A Case Study in Recognition: An Antibody Fv Against a DNA Alkyl-Transferase

The target is a methylated-DNA--[protein]-cysteine S-methyltransferase from an unclassified Candidatus Omnitrophota bacterium. Enzymes of this family repair alkylated DNA by moving the alkyl group onto one of their own cysteines. The binder is an antibody Fv, a paired heavy and light variable domain.

Target sequence: MTEFEKKVLREVIKIPLGQTRTYKEIAQGIGKPSSFRAVAKVLKNNPYPFFIPCHRVIYSHEKGLGGYSLGRDLKKKLLDLEKKIREELEK

Starting design, heavy then light chain: VH: QVQLVQSGAEVKKPGSSVKVSCKASGGSLSNAEISWVRQAPGQGLEWMGGIMAILEVANYAQKFQGRVTITADESTSTAYMELSSLRSEDTAVYYCARMDARRGQHAYLDVWGQGTMVTVSS VL: QSVLTQPPSVSGAPGQRVTISCTGGNSKILIGNYVHWYQQLPGAAPKLLIYGKNNRPSGVPDRFSGSQSGTSASLAITGLQADDEADYYCQSTLRGEVRPFFGGGTQLTVL

Predicted structure:
Amino acid sequence: MTEFEKKVLREVIKIPLGQTRTYKEIAQGIGKPSSFRAVAKVLKNNPYPFFIPCHRVIYSHEKGLGGYSLGRDLKKKLLDLEKKIREELEK
Amino acid sequence: QVQLVQSGAEVKKPGSSVKVSCKASGGSLSNAEISWVRQAPGQGLEWMGGIMAILEVANYAQKFQGRVTITADESTSTAYMELSSLRSEDTAVYYCARMDARRGQHAYLDVWGQGTMVTVSS
Amino acid sequence: QSVLTQPPSVSGAPGQRVTISCTGGNSKILIGNYVHWYQQLPGAAPKLLIYGKNNRPSGVPDRFSGSQSGTSASLAITGLQADDEADYYCQSTLRGEVRPFFGGGTQLTVL
Repeated sequence: MTEFEKKVLREVIKIPLGQTRTYKEIAQGIGKPSSFRAVAKVLKNNPYPFFIPCHRVIYSHEKGLGGYSLGRDLKKKLLDLEKKIREELEK
Repeated sequence: QVQLVQSGAEVKKPGSSVKVSCKASGGSLSNAEISWVRQAPGQGLEWMGGIMAILEVANYAQKFQGRVTITADESTSTAYMELSSLRSEDTAVYYCARMDARRGQHAYLDVWGQGTMVTVSS
Repeated sequence: QSVLTQPPSVSGAPGQRVTISCTGGNSKILIGNYVHWYQQLPGAAPKLLIYGKNNRPSGVPDRFSGSQSGTSASLAITGLQADDEADYYCQSTLRGEVRPFFGGGTQLTVL
């Protein structure tokens, strides 16, 4: 695992339940703001799929309008469920 | 055949700190999440925090945030948990336990250390 | 306190069948997330007993089984033996989280 890949996974693992970040925000957080496509490739090949919440990383609002609805629909359902769970755990 | 071997029992005074070690033998920590779970006398299991050793990222239960520090030394296959500002209610058995981080849909603690009794008394 | 609820105690006679429940209440925590079970013998560390739906680690007899449906899970023990007298914990973990959620534990007494 390269240092770039470790930096990406470290940023993603920190995203709390019920929250999201954009690929750009992850790239900015590791000091490589123009590398958001490379970030997406790292998360596609995530070797720890249960522990690293890549589903909490989304495209920016402007790019999400042109995205594939099937993948967005599944992510949206997971994120909606996580928000409900977070609300229950915070009571 | 991975085993987790913890450091020995400790007796501490209130206000002091304790550092418990957890050494993996017969394997490494590189694809593992090491959790720290404590159990007060007659009580259930309480998760304190954990560390993904390859990423060197620790996560803590909100209750312990600010008092607990979890680290790992991959070269010695050892994880550490340090609890500061000890109180009498911190008297418990402290366990380390492993999850294999490569497991897809399953996050379970497959190996447990033997436990370390920490007694806090004045 | 505990997101997962277990009965505090259960009992049975040797040879009988007992079950131990683990529920998330109104929580959706168990939908899409497996429940795992641990046995803690007196004076010992917890030991993995059942993982995923109904998988047994090597050395765990088939008289121990798990089931899960909706917001609840159950551990069944058949042919109850005196050395099954222990505390039993359920546990689950949300996808993308490293934090396990334990049930409060169930003390099994063999009469």

The site poses a mixed chemical problem. One helix offers K6, L9, R10 and I13, greasy residues interleaved with basic ones. A loop presents Y48, P49, F50, F51, I52 and P53, and leads into H55 and R56. Another helix adds L78, L81, E82, K84, I85, E88 and L89. A binder must therefore cover aromatic and aliphatic surface while answering scattered charges. Binder residues carry the prefix H: or L: for heavy or light chain, and residues without a prefix belong to the target. Numbers run sequentially along each chain, not by an antibody scheme. Every structure and every outcome here is computed; nothing has been measured in the laboratory.

Each candidate below alters the baseline, the best design so far, which at first is the starting design.

1. The first candidate carries H:V57L in CDR-H2, H:R102Q in CDR-H3, L:S27N in CDR-L1 and L:E97F in CDR-L3. If one had to sum up this set in a word, it would be worse, by a large predicted margin, and the baseline stands. In the baseline, H:V57 rests against R10 and I13, H:R102 lies on Y48, L:S27 grazes E88, and L:E97 forms a salt bridge with R56. The model finds no reliable pose for the candidate, so its new contacts cannot be read. One plausible factor is that phenylalanine has no negative charge to offer R56.

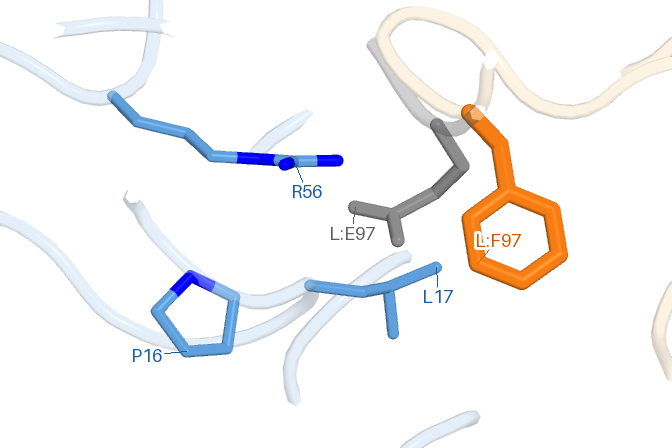
Close-up of L:E97F with target residues P16, L17 and R56; the old side chain is gray, the new one orange and the target blue. The close-ups each come from a single predicted structure, whose polar contacts are dashed; the description keeps to bonds found in a majority of the models.

2. Next come H:I54M and H:L55D in CDR-H2, with L:G96F and L:E97W in CDR-L3. Predicted affinity for the target, with the baseline as reference, decreases greatly, and the baseline is kept. There, H:I54 covers Y48, while H:L55 sits on K6 and L9 and its backbone hydrogen-bonds to R10. L:G96 makes backbone hydrogen bonds to F50 and R56, and L:E97 pairs with R56. Again no trustworthy pose emerges. Aspartate at H:55 probably suits L9 poorly, since it puts a charge where an oily side chain was, but the four replacements cannot be separated.

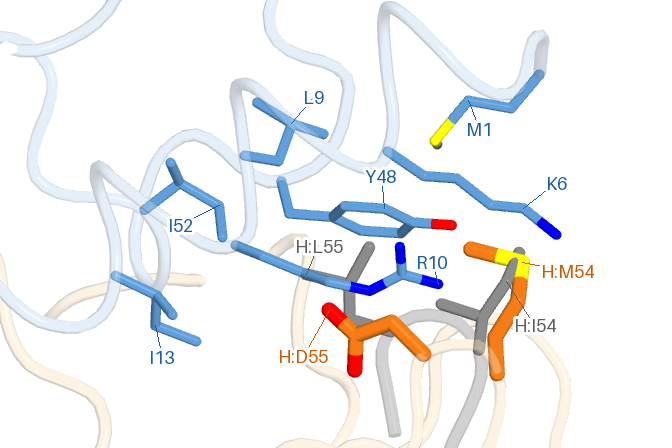
Close-up of H:L55D and H:I54M, laid onto the earlier design's pose, with target residues M1, K6, L9, R10, I13, Y48 and I52.

3. This candidate combines H:M99F and H:A101F in CDR-H3 with L:S27R in CDR-L1 and L:R95V in CDR-L3. The predicted binding verdict is unfavorable, and the baseline is unchanged. Both new phenylalanines keep their predecessors' partners: F51 for H:99, Y48 and F51 for H:101. L:R27 loses the faint touch on E88. L:V95 gives up H55 and the backbone hydrogen bond to R56, and leans on L81 instead. Elsewhere, the hydrogen bond from H:N31 to Y48 and the contact of L:L94 with I85 disappear. The loss of polar contacts may matter more than the added aromatic bulk.

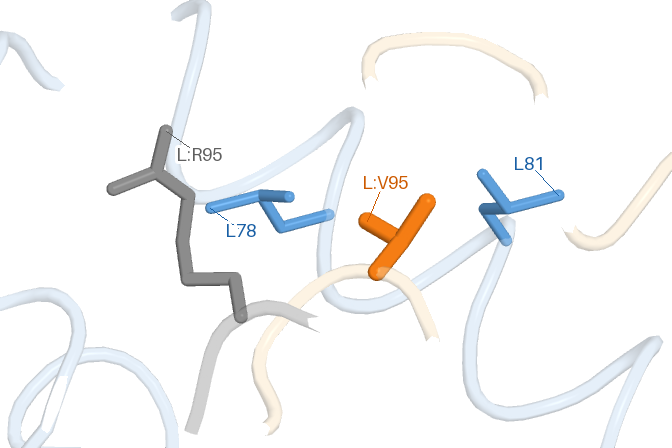
Close-up of L:R95V, with the old binder laid onto the new pose, and target residues L78 and L81.

4. Consider H:N31I in CDR-H1 together with L:I29M in CDR-L1, a pair that is predicted to worsen binding strongly; neither replacement is carried forward. H:N31 hydrogen-bonds to Y48 in the baseline, and H:I31 has no lasting contact with the target. L:I29 has no steady partner to begin with, whereas L:M29 gains one in I85. The likeliest reason is that an isoleucine side chain cannot hydrogen-bond to the tyrosine, although the effect of L:I29M is not isolated.

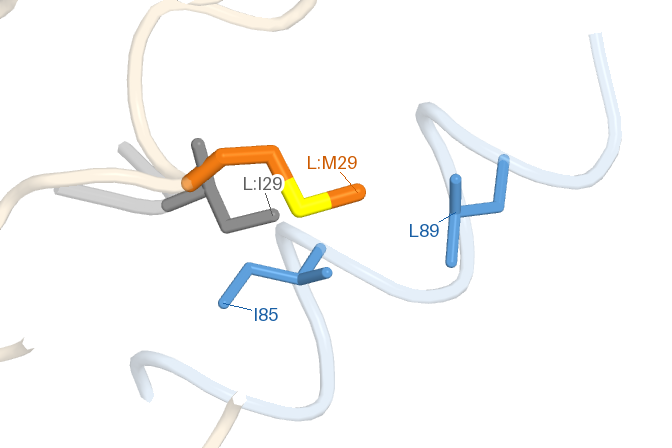
Close-up of L:I29M with target residues I85 and L89.

5. The light chain alone changes here: L:I31D in CDR-L1, L:K53S in CDR-L2, and L:E97D and L:V98N in CDR-L3. By the model's reckoning, this candidate is a weaker binder than the baseline, which remains in place. L:D31 only grazes L81, and position L:53 has no steady contact before or after. L:N98 stays against F51 and adds a side-chain hydrogen bond to that residue's backbone. L:D97, however, loses the salt bridge and merely brushes R56. Aspartate is shorter than glutamate, which may leave its charge out of reach.

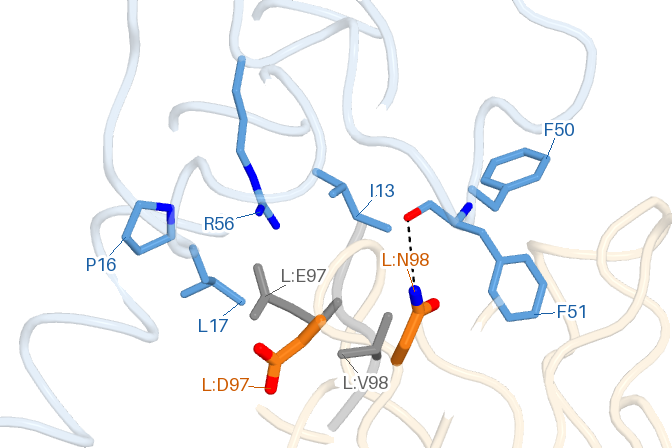
Close-up of L:V98N and L:E97D with target residues I13, P16, L17, F50, F51 and R56.

6. Two replacements, H:I54N in CDR-H2 and L:T93V in CDR-L3, make up this candidate. Together they reduce predicted affinity for the target, and the baseline holds. H:I54 lies against Y48; H:N54 hydrogen-bonds to it instead. L:T93 covers F50, a contact that L:V93 does not keep. The new hydrogen bond perhaps fails to repay the lost hydrophobic contact. Why valine, close to threonine in size, should let go of F50 is not explained by the contacts.

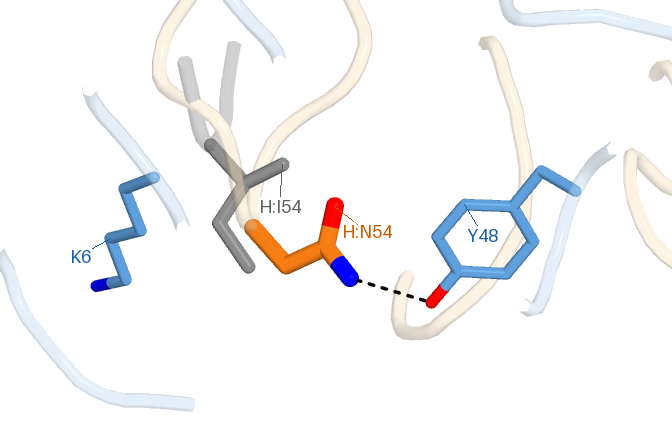
Close-up of H:I54N with target residues K6 and Y48.

7. The set is now H:S30N in CDR-H1, H:L55Y in CDR-H2, and L:R95Y and L:F101K in CDR-L3. Summed up in a word, the prediction is worse, and heavily so; the baseline is retained. H:S30 touches Y48 lightly, H:L55 holds K6, L9 and R10 as before, L:R95 covers H55 and hydrogen-bonds to R56 through its backbone, and L:F101 has no steady partner. The model yields no dependable pose for the candidate. Tyrosine is bulkier and more polar than leucine, so H:L55Y may disturb the contact with L9, but this remains a guess among four changes.

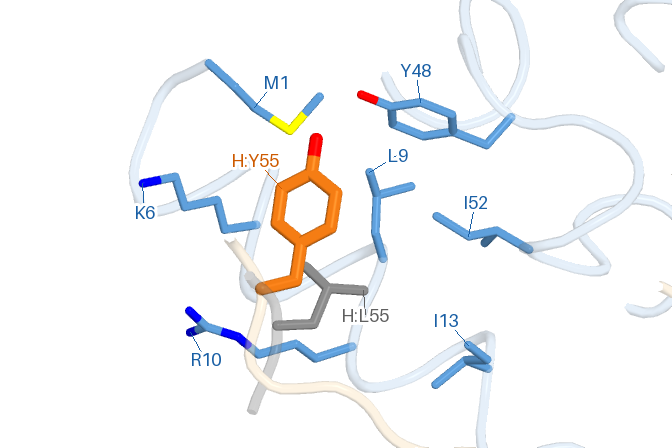
Close-up of H:L55Y with target residues M1, K6, L9, R10, I13, Y48 and I52.

8. This candidate pairs H:E33Y in CDR-H1 with H:H106G in CDR-H3. Predicted affinity, with the baseline as reference, increases, and both replacements enter the new baseline. H:Y33 stays on F51, as H:E33 did, and H:G106 keeps the slight touch on F50. H:A101 gains F50, while H:M52, H:A101 and H:R102 all let go of Y48. The list of contacts does not lengthen, so their nature may count: a neutral aromatic ring should suit F51 better than a carboxylate does.

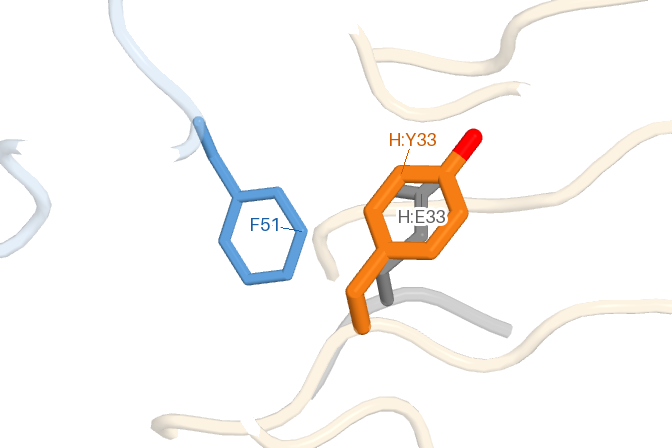
Close-up of H:E33Y with target residue F51.

9. Starting from that baseline, the next candidate carries H:Y33V in CDR-H1, H:I54Y in CDR-H2, H:A101W in CDR-H3 and L:I29E in CDR-L1. The predicted verdict on binding is unfavorable, and the baseline stays. Contacts nevertheless multiply: H:V33 reaches Y48 as well as F51, H:Y54 adds M1 to Y48, H:W101 adds Y48 to F50 and F51, and L:E29 meets L81 and I85. Lost are the hydrogen bond from H:N31 to Y48, the contact of L:K28 with L81, and the backbone hydrogen bond from L:R95 to R56. These losses may outweigh the extra surface.

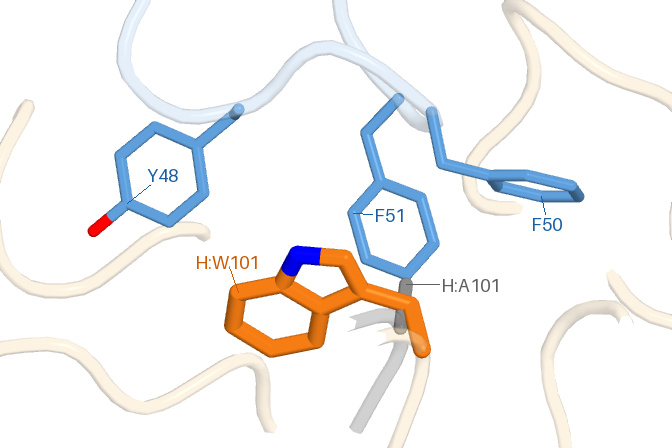
Close-up of H:A101W with target residues Y48, F50 and F51.

10. Consider L:K28Y in CDR-L1 with L:E97D in CDR-L3, a combination predicted to worsen binding; the baseline is kept. L:K28 now lies along L81 and K84, and its backbone hydrogen-bonds to E88. L:Y28 keeps only a light touch on L81. L:D97 does hold its salt bridge with R56 this time. In the heavy chain, H:A107 loses F50 and F51, and H:L55 trades K6 for I13. The fault may lie more with the emptied contacts around L:28 than with L:97, but the pair is not separated.

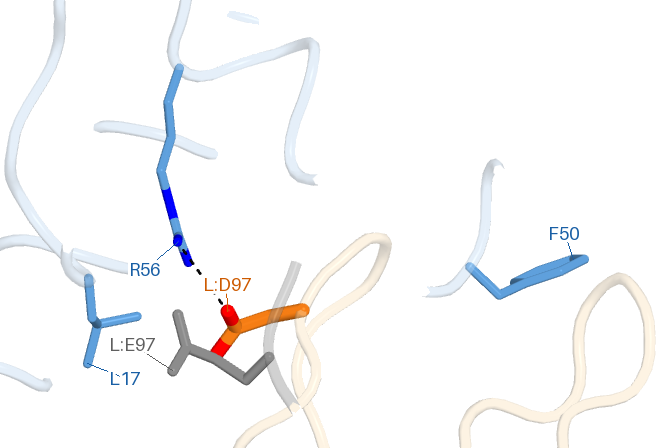
Close-up of L:E97D with target residues L17, F50 and R56.

11. Here the replacements are H:R102Y in CDR-H3 and L:I31R in CDR-L1. By the model's reckoning, the candidate is a weaker binder than the baseline, which is unchanged. Position H:102 has no steady contact with either residue. L:I31 covers L81, whereas L:R31 only skims it, plausibly because a charged side chain suits leucine less well. At a distance, H:Y33 and H:A101 lose F51, and H:I54 loses Y48.

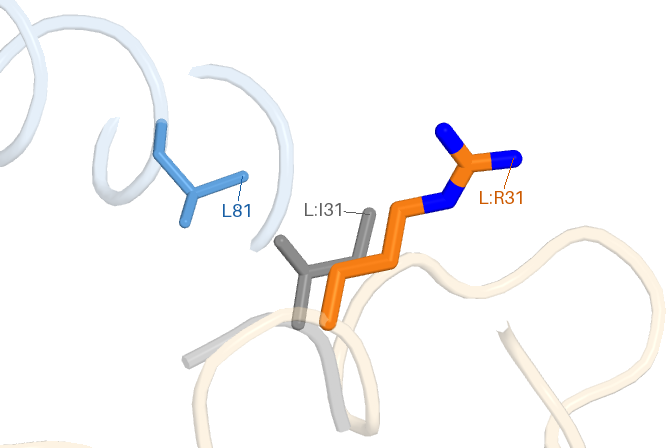
Close-up of L:I31R with target residue L81.

12. H:L55F in CDR-H2 and L:S27G in CDR-L1 come together in this candidate. They sharply reduce predicted affinity for the target, and the baseline stands. H:F55 keeps L9 and the backbone hydrogen bond to R10, and spreads onto M1, Y48 and I52, but drops K6. H:I54 loses Y48, and H:A107 loses F50 and F51. L:S27 hydrogen-bonds to E88 in the baseline; glycine, having no side chain, cannot replace that bond, which may explain part of the loss.

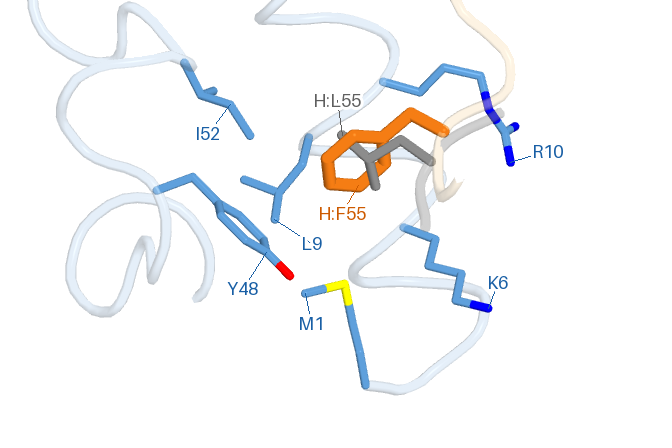
Close-up of H:L55F with target residues M1, K6, L9, R10, Y48 and I52.

13. The next set is H:R102N in CDR-H3, L:K28S in CDR-L1, and L:G96L and L:F101Y in CDR-L3. In a word, the prediction is worse, by a wide margin, and nothing is carried forward. In the baseline H:R102 is idle, L:K28 serves L81, K84 and E88, L:G96 makes its backbone hydrogen bonds to F50 and R56, and L:F101 rests on L89. No reliable pose is found for the candidate. Leucine's bulk at L:96 could crowd the close backbone approach to F50, though no variant tests that alone.

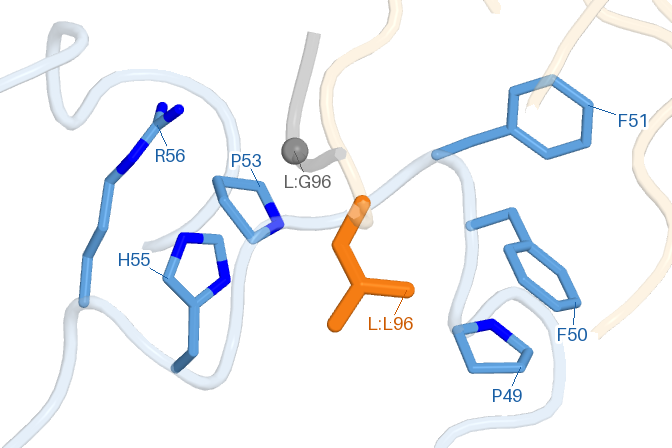
Close-up of L:G96L with target residues P49, F50, F51, P53, H55 and R56.

14. Four replacements follow: H:Y33P in CDR-H1, H:R102L in CDR-H3, L:K28R in CDR-L1 and L:V98T in CDR-L3. Predicted affinity, measured against the baseline, increases, and all four join the new baseline. H:P33 and L:T98 both stay on F51, and H:L102 remains without a steady partner. L:R28 keeps L81, K84 and the backbone hydrogen bond to E88, and adds a salt bridge with E88, despite lying near the like charge of K84. H:M52 regains Y48. The new salt bridge is a reasonable contributor, but the gain belongs to the set.

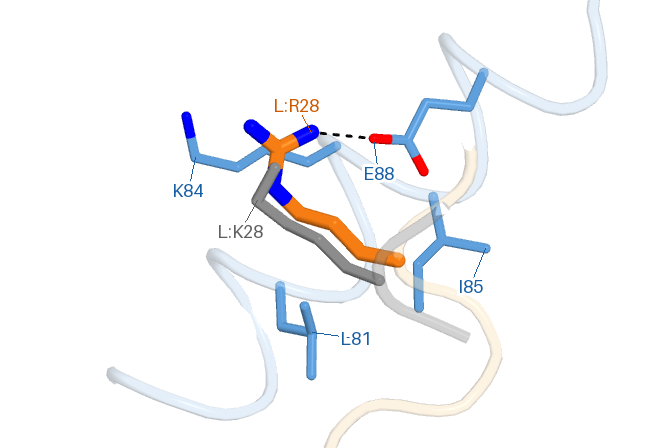
Close-up of L:K28R with target residues L81, K84, I85 and E88.

15. This candidate brings H:S30W in CDR-H1, H:V57E in CDR-H2, H:A107W in CDR-H3 and L:E97Y in CDR-L3. The predicted binding verdict is strongly unfavorable, and the baseline is kept. There, the backbone of H:S30 hydrogen-bonds to Y48, H:V57 covers R10 and I13, H:A107 lies on F50 and F51, and L:E97 bridges to R56. The candidate gives no dependable pose. Tyrosine at L:97 lacks the negative charge that R56 meets in the baseline, one possible cause among several.

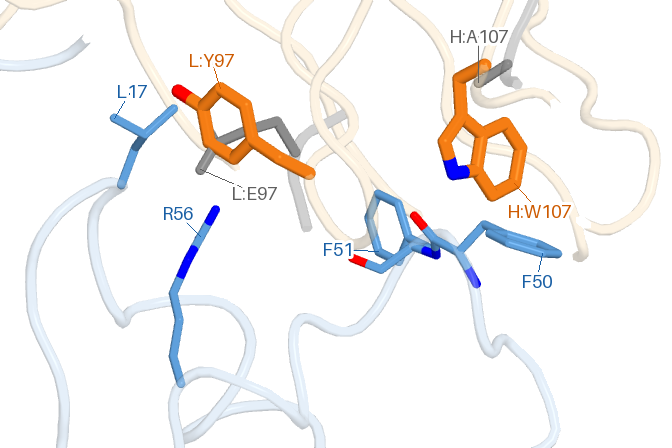
Close-up of L:E97Y and H:A107W with target residues L17, F50, F51 and R56.

16. Consider L:I31L in CDR-L1 and L:T98N in CDR-L3, which together are predicted to worsen binding; the baseline remains. L:N98 stays against F51, as L:T98 does. L:L31 only skims L81, where L:I31 rests firmly. Both residues are hydrophobic and equal in size, so the difference may be one of shape, and the contacts say little more.

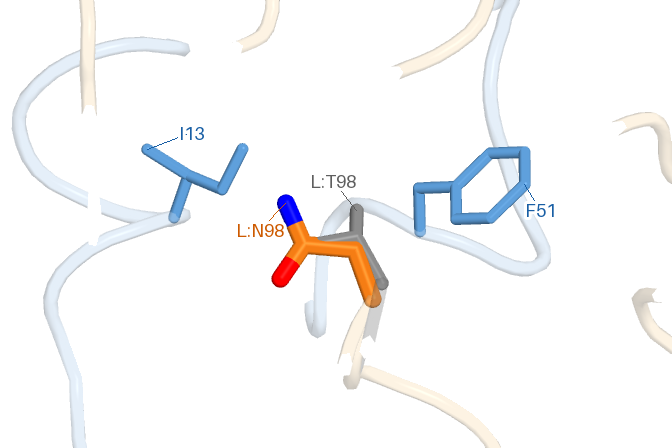
Close-up of L:T98N with target residues I13 and F51.

17. The set here is H:G106I in CDR-H3, L:S27H in CDR-L1, and L:L94Y and L:G96F in CDR-L3. By the model's reckoning, the candidate is a much weaker binder than the baseline, which holds. The whole pose shifts. L:F96 touches F50, F51, P53, H55 and L78, but the backbone hydrogen bonds of L:G96 to F50 and R56 are gone. L:Y94 leaves L17 and I85 for L89, L:H27 loses E88, and L:R28 loses L81 and K84. A large ring in place of glycine probably pushes the loop away.

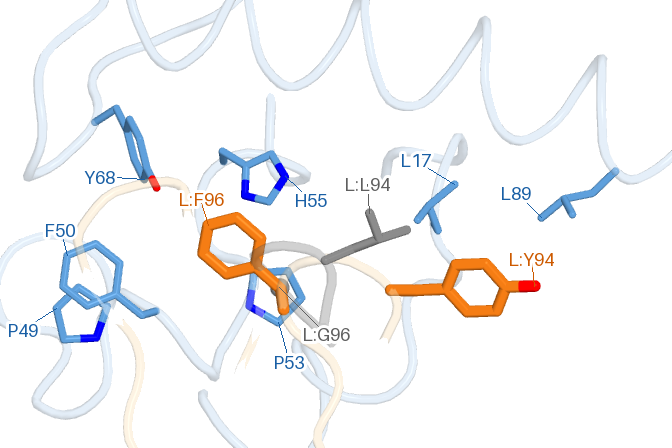
Close-up of L:G96F and L:L94Y with target residues L17, P49, F50, P53, H55, Y68 and L89.

18. This candidate combines H:I54L and H:V57T in CDR-H2 with L:I31M in CDR-L1 and L:R95L in CDR-L3. The set greatly reduces predicted affinity for the target, and the baseline is not replaced. The pose shifts again. H:L54 gains M1, P47 and a backbone hydrogen bond to Y48, but H:T57 only grazes R10 and I13. L:M31 swaps L81 for I85 and E88, and L:R28 loses its salt bridge with E88. L:R95 hydrogen-bonds to the backbone of P49, covers F50 and H55, and bonds to R56 through its own backbone; L:L95 keeps only L78. Leucine's side chain cannot form that hydrogen bond to P49, a likely part of the loss.

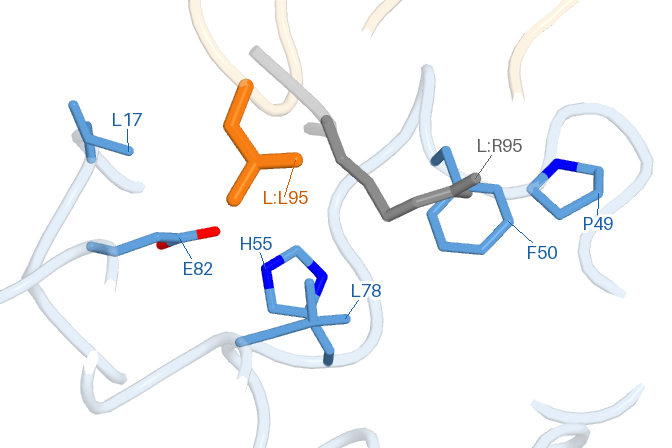
Close-up of L:R95L with target residues L17, P49, F50, H55, L78 and E82.

The best design overall is the baseline set by the fourteenth candidate. It differs from the start by H:E33P, H:R102L, H:H106G, L:K28R and L:V98T, and is predicted to bind far better than the starting design.

Final design, heavy then light chain: VH: QVQLVQSGAEVKKPGSSVKVSCKASGGSLSNAPISWVRQAPGQGLEWMGGIMAILEVANYAQKFQGRVTITADESTSTAYMELSSLRSEDTAVYYCARMDALRGQGAYLDVWGQGTMVTVSS VL: QSVLTQPPSVSGAPGQRVTISCTGGNSRILIGNYVHWYQQLPGAAPKLLIYGKNNRPSGVPDRFSGSQSGTSASLAITGLQADDEADYYCQSTLRGETRPFFGGGTQLTVL

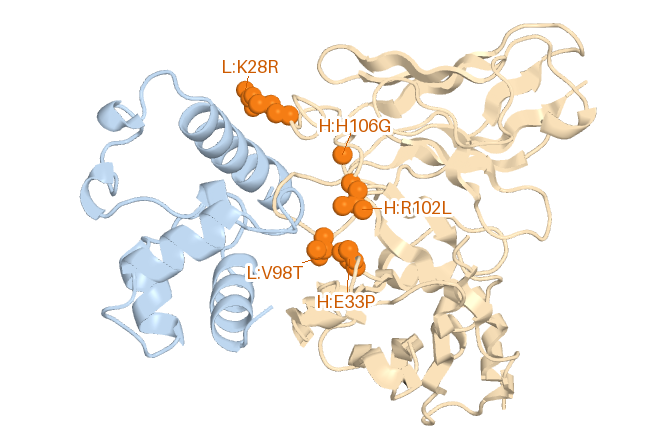
The whole final complex, with the target pale blue, the binder pale orange, and the side chains that differ from the start as orange spheres.

What does this target want from a binder? The predictions favor a hydrophobic heavy chain over the first helix and the aromatic loop. At H:55, leucine sits on K6 and L9, and aspartate, tyrosine and phenylalanine all appear in much weaker candidates. At H:57, valine covers R10 and I13, and leucine, glutamate and threonine fare no better. Isoleucine at H:54 serves Y48 best among the residues tried. Facing F51, H:33 favors an uncharged residue: tyrosine and then proline arrive with the gains, although valine appears in a weaker set. Small alanines at H:101 and H:107 are the safer choice beside F50 and F51.

The light chain supplies the polar half. Glutamate at L:97 answers R56; the aromatic replacements come with large losses, and aspartate with smaller ones, even when it keeps the salt bridge. Glycine at L:96 lets the backbone bond to F50 and R56, and bulk there is best avoided. Arginine at L:95 is worth keeping for P49, F50 and H55. At L:28 a long basic side chain suits L81 and E88, with arginine in the best set, while serine at L:27 adds a hydrogen bond to E88. Isoleucine at L:31 matches L81 better than charged residues, leucine or methionine.

Nearly all these lessons come from replacements made together, so each is a tendency, not a proof. The broadest one is that added contact does not guarantee a better prediction: several candidates touch more of the target in places and still rank lower, often after losing a hydrogen bond or salt bridge elsewhere.